# Fitting a helical minibinder to 5-formyltetrahydrofolate cyclo-ligase

How does a small protein grip a surface crowded with charge? Arginine, lysine and glutamate are comfortable in water, and a binder that covers them must compensate for the water it displaces. That was the problem posed by this site on 5-formyltetrahydrofolate cyclo-ligase from Chlorobiaceae.

The target sequence was: MNKAESKERIRRECRERRASMDSEEWRSASSLIAENVAGIQEFREARTVMMYLSMNERREVDTAPLISLCASFGNSSLYVPVTRGETLCMVPFNEGDEVTDGRFGQPEPVSDNGCADVLPDVVILPVVAVDREGRRLGYGKGYYDRFIAGLRLQGATPFTLAVAFSFQLVSHVPEDPWDEKIDCVVTEKEVVRF

The starting minibinder, 88 residues long, was: GPMTEGEKKARLAEVEAEALELMRKEIAEYLGKGHNSRRVVALVFDAVEDLLDAAHFEYPALTLDELDAIWRRVIREAREELAEAERR

Nothing here was measured: the structures were predicted, and each change was judged by how the model scored the interface.

## The middle of helix 2

The first step combined p.Tyr30Ile in binder helix 1 with p.Asp46Asn in helix 2, and predicted affinity was far lower than at the start. Tyr30 had hydrogen-bonded to target Glu16, while Asp46 had formed salt bridges with target Arg18 and Arg58. The variant lacked both the hydroxyl and the charge, and could not be placed reliably. Either loss might have been responsible.

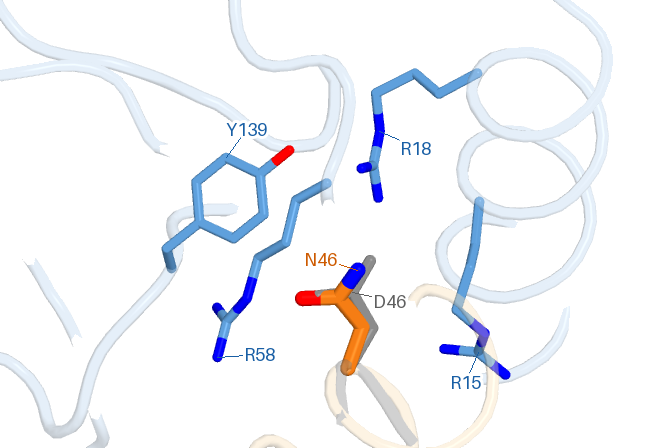
The p.Asp46Asn variant is laid onto the earlier pose near target Arg15, Arg18 and Arg58, with the old side chain gray, the new one orange and target residues blue. Throughout, dashed lines are the polar contacts of just the one model drawn; the text counts only contacts that most of the models share.

Again from the start, p.Leu43Lys with p.Ala47Gln gave a far poorer predicted binder. Both original residues had rested against target Arg15, and Leu43 also against target Ala19. No dependable pose emerged. A lysine beside an arginine may have been repelled, or glutamine may have been too bulky.

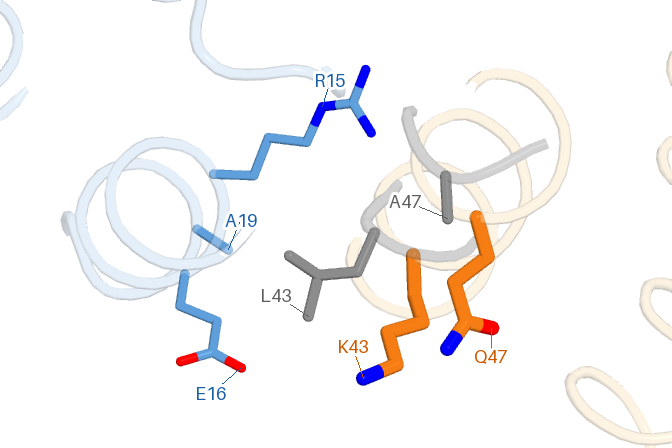
Substitutions p.Leu43Lys and p.Ala47Gln are shown with target Arg15, Glu16 and Ala19.

With p.Asp53Ile, the predicted effect was large and positive. Aspartate had hydrogen-bonded to the backbone of target Lys141. Isoleucine gave up that bond, stayed against the lysine and reached target Phe104, which binder Glu49 now touched too. Covering an aromatic ring with hydrocarbon was probably worth more than the polar contact. This variant became the current lead.

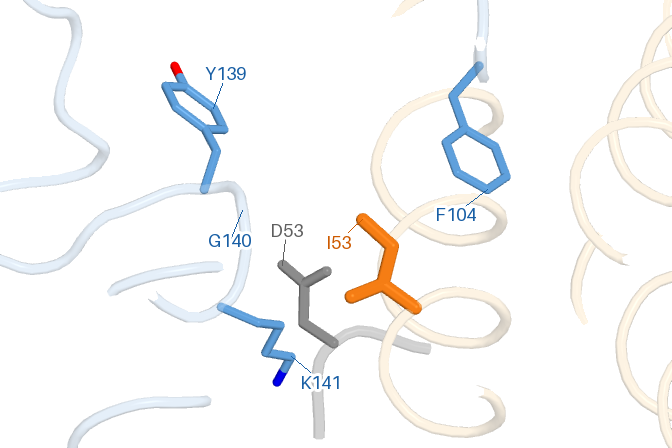
Substitution p.Asp53Ile is shown with target Phe104, Tyr139, Gly140 and Lys141.

One helical turn away, p.Glu49Ser made the design far less likely to bind, by the model. Glutamate had paired with target Arg58 and lain against target Phe104. The serine variant had no trustworthy placement, and its short side chain presumably could not span the gap to the target.

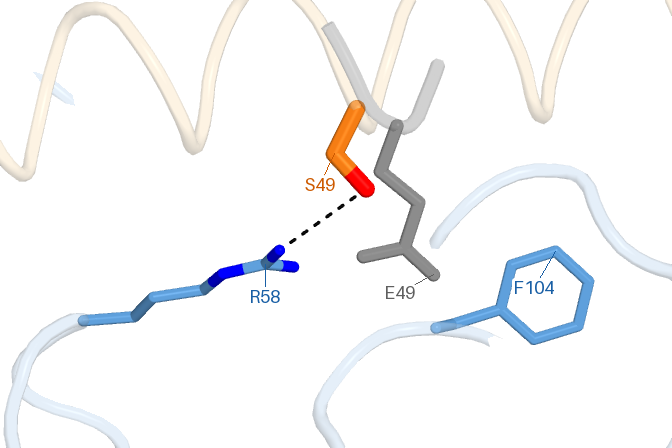
Substitution p.Glu49Ser is shown with target Arg58 and Phe104.

## Helix 3 and the target's arginines

Next, p.Glu29Lys in helix 1 and p.Leu64Lys in helix 3 produced a design far inferior to the current lead by the score. Position 29 made no stable contact before or after. Leu64 had leaned on target Arg103 and Phe104, whereas lysine sat near target Arg146 in a shifted pose. Repulsion was a plausible cause, although neither substitution was tested alone.

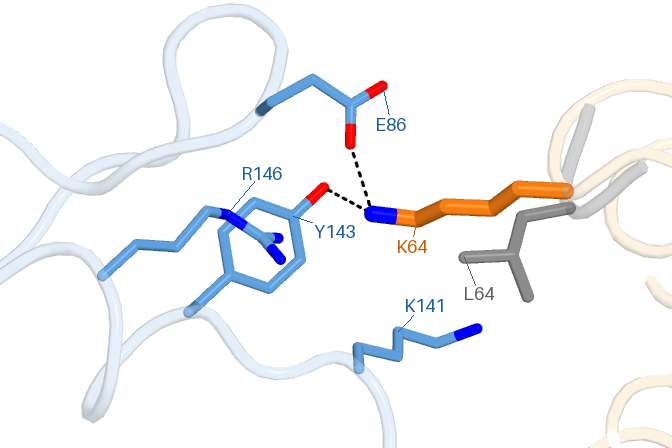
Substitution p.Leu64Lys is shown with target Glu86, Lys141, Tyr143 and Arg146, with the old binder laid onto the new pose.

Back on helix 2, p.Asp46Leu lowered predicted affinity sharply. Aspartate had touched target Arg15 and bridged to target Arg18 and Arg58. With leucine, the model could not settle on a pose. Similar branching evidently was not enough, suggesting that this arginine cluster needed a negative partner.

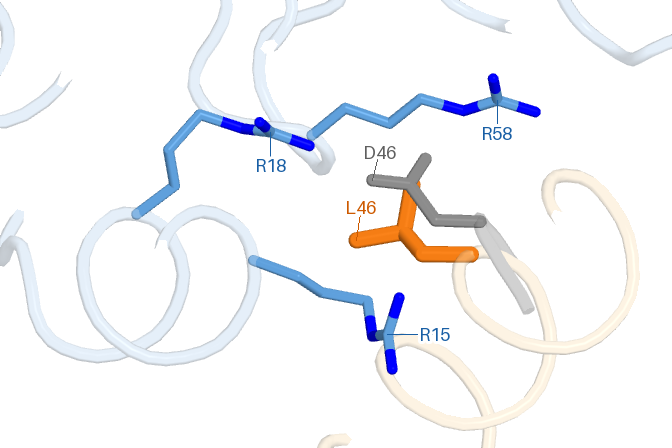
Substitution p.Asp46Leu is shown with target Arg15, Arg18 and Arg58.

Pairing p.Arg39Gln in helix 2 with p.Leu64Glu left predicted affinity essentially unchanged. Gln39 still touched target Ser20, but lost arginine's hydrogen bond to that backbone and its contact with target Ala19. Glu64 gave up target Phe104 and formed a salt bridge with target Arg103. Gains and losses may have cancelled, and neither substitution was kept.

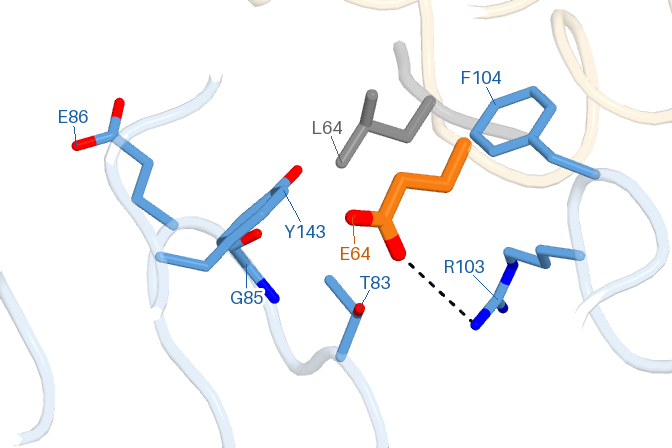
Substitution p.Leu64Glu is shown with target Glu86, Arg103, Phe104 and Tyr143.

On its own, p.Leu64Phe yielded a poorer predicted binder. The ring retained leucine's contacts with target Arg103 and Phe104 and added target Glu86. Elsewhere, binder Asp50 came near the like charge of target Glu8. These contacts did not clearly explain the decline. Leucine stayed.

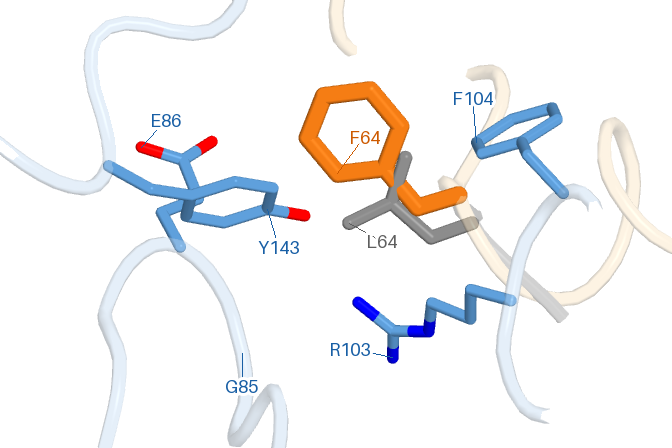
Substitution p.Leu64Phe is shown with target Glu86, Arg103, Phe104 and Tyr143.

## Along the face of helix 2

Together, p.Arg39Val and p.Ala47Pro made the design more likely to bind, by the model. Valine lay against target Ala19 and Ser20, as arginine had, without the backbone hydrogen bond. Ala47 had only grazed target Arg15, and proline made no lasting contact. Binder His35 replaced Tyr30 as hydrogen-bond partner to target Glu16, and binder Phe45 reached target Glu57.

A compact valine may have suited its small neighbours, or proline, which often bends helices, may have adjusted the fit. The credit could not be divided, and both entered the current lead.

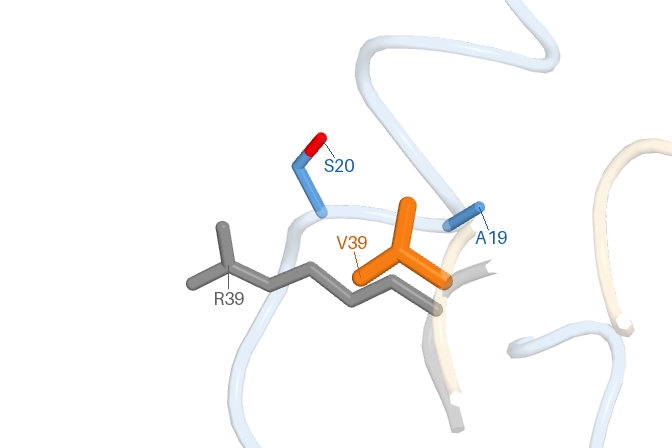
Substitution p.Arg39Val is shown with target Ala19 and Ser20.

The following step, p.Phe45Gln, was superior by the score. Phenylalanine had pressed against target Glu57 and Arg58. Glutamine hydrogen-bonded to both while staying against the arginine, and binder Ala42 gained contact with the glutamate. An amide can both donate and accept hydrogen bonds, which probably suited these oppositely charged neighbours. Gln45 was carried forward.

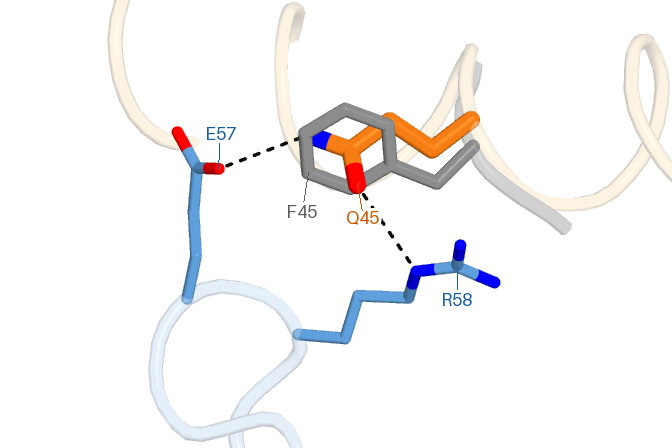
Substitution p.Phe45Gln is shown with target Glu57 and Arg58.

For p.Gln45Phe combined with p.Arg72Val in helix 3, the predicted effect was negative. The returning ring removed glutamine's hydrogen bonds, while valine lost those that Arg72 had made to the backbone of target Asp101 and Gly102. The previous step had already ranked phenylalanine below glutamine, so the separate cost of changing Arg72 remained unknown.

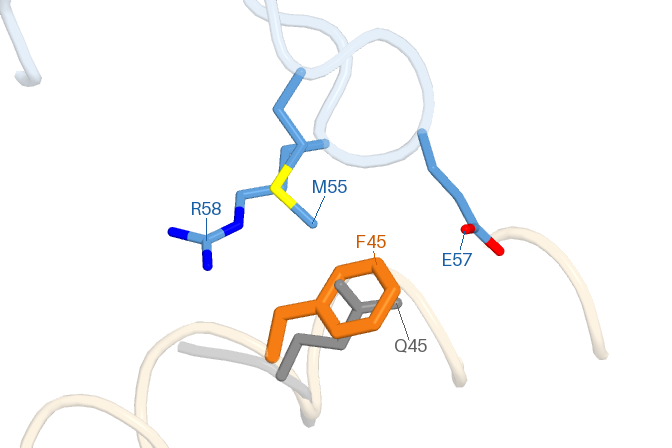
Substitution p.Gln45Phe is shown with target Met55, Glu57 and Arg58.

With p.Glu49Trp, the design was about level with the current lead by the score. Glutamate had formed salt bridges with target Arg58 and Lys141. Tryptophan lost these, remained against target Phe104 and Lys141, and added target Tyr139 and Tyr143. Broad aromatic contact apparently made up for charge pairing, whereas serine had offered neither. Glu49 was retained.

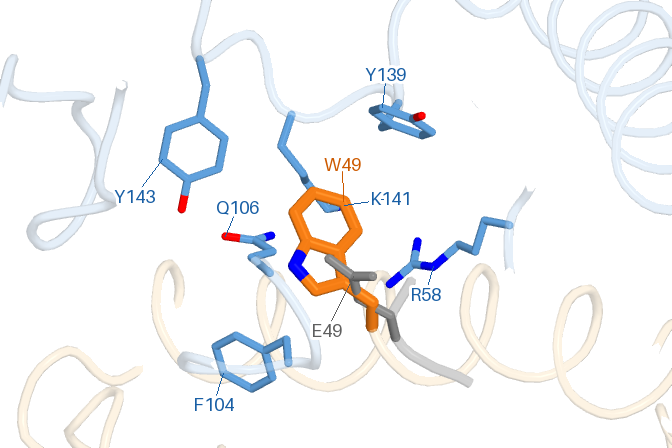
Substitution p.Glu49Trp is shown with target Arg58, Phe104, Tyr139, Lys141 and Tyr143.

## Further along helix 3

Predicted affinity fell steeply with p.Trp71Val. Tryptophan had covered target Phe104 and Gly105, but valine reached only the phenylalanine. Helix 2 also lost contacts, including the hydrogen bond from binder Gln45 to target Glu57. The large indole may therefore have helped seat the whole binder.

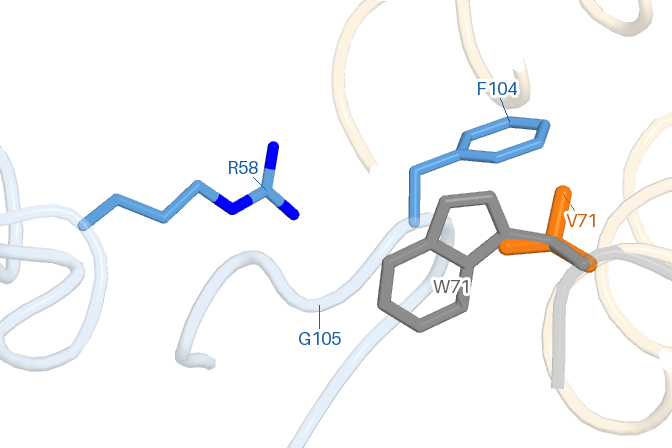
Substitution p.Trp71Val is shown with target Arg58, Phe104 and Gly105.

For p.Arg79Lys, the predicted effect was negligible. Arginine had formed a salt bridge with target Glu57, while lysine found no steady partner. That bridge seemed to contribute little, as is common for ion pairs exposed to water. The current lead stood.

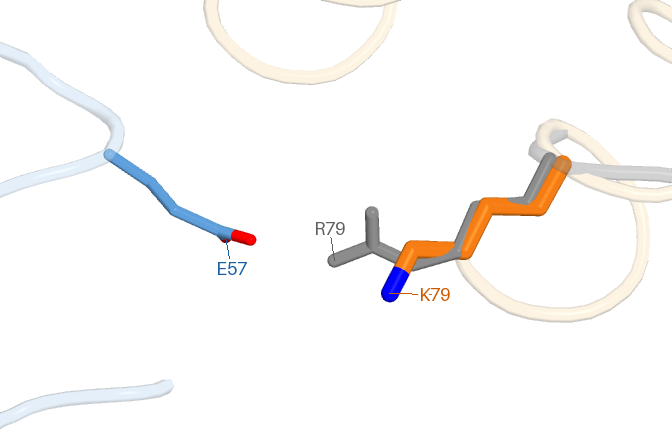
Substitution p.Arg79Lys is shown with target Glu57.

Introducing p.Trp71Ile gave a much poorer predicted binder. Like valine, isoleucine touched target Phe104 but missed target Gly105, and binder Val39 and Ala42 lost their contacts with target Ser20 and Glu57, respectively. Hydrophobicity alone appeared insufficient: glycine leaves its backbone open, and a broad, flat ring probably covered it better than either branched chain.

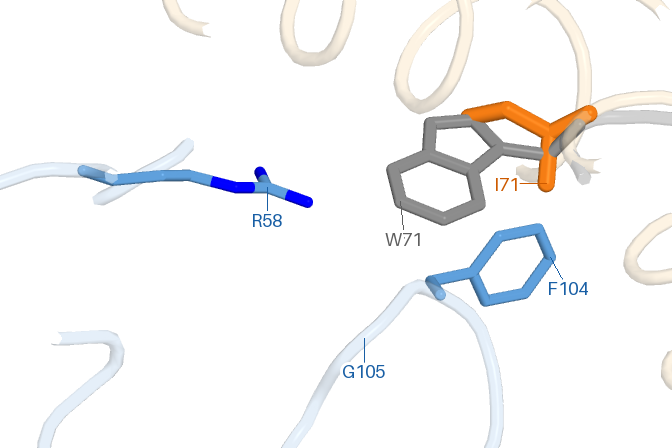
Substitution p.Trp71Ile is shown with target Arg58, Phe104 and Gly105.

## The interface as a whole

The highest-ranked variant carried p.Arg39Val, p.Phe45Gln, p.Ala47Pro and p.Asp53Ile. Its interface was modelled with confidence, and its predicted affinity was far higher than that of the starting design.

Its sequence was: GPMTEGEKKARLAEVEAEALELMRKEIAEYLGKGHNSRVVVALVQDPVEDLLIAAHFEYPALTLDELDAIWRRVIREAREELAEAERR

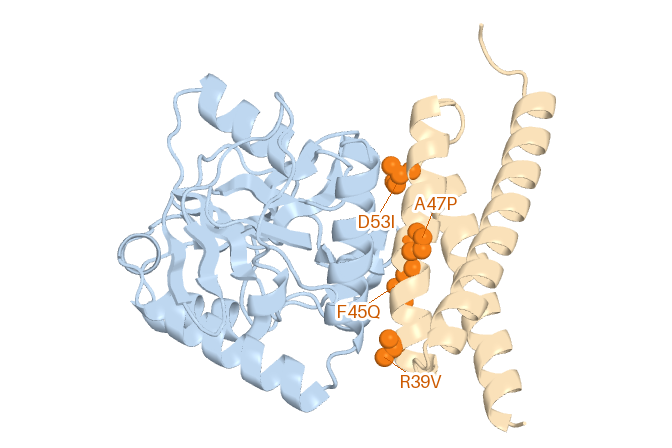
The whole final complex is shown with the target pale blue, the binder pale orange and the side chains that differ from the start as orange spheres.

What did this target want from a binder? The predictions favored nonpolar cover around target Phe104, with isoleucine at binder position 53 and a broad tryptophan at 71. Beside that patch, they favored an aspartate at 46 facing the target's arginines and a glutamine at 45 bonding to target Glu57 and Arg58. Binder position 49 seemed to need reach, whether from glutamate or tryptophan. Val39 and Pro47 were favored as a pair, and leucine served at 64, where glutamate was tolerated alongside another change.

The predictions argued against removing the charge at 46, shortening 49 to serine, putting a smaller branched chain at 71, or enlarging 64 to phenylalanine. Less certainly, because the evidence came from paired substitutions, they also argued against lysines at 43 and 64, close to the target's own positive charges.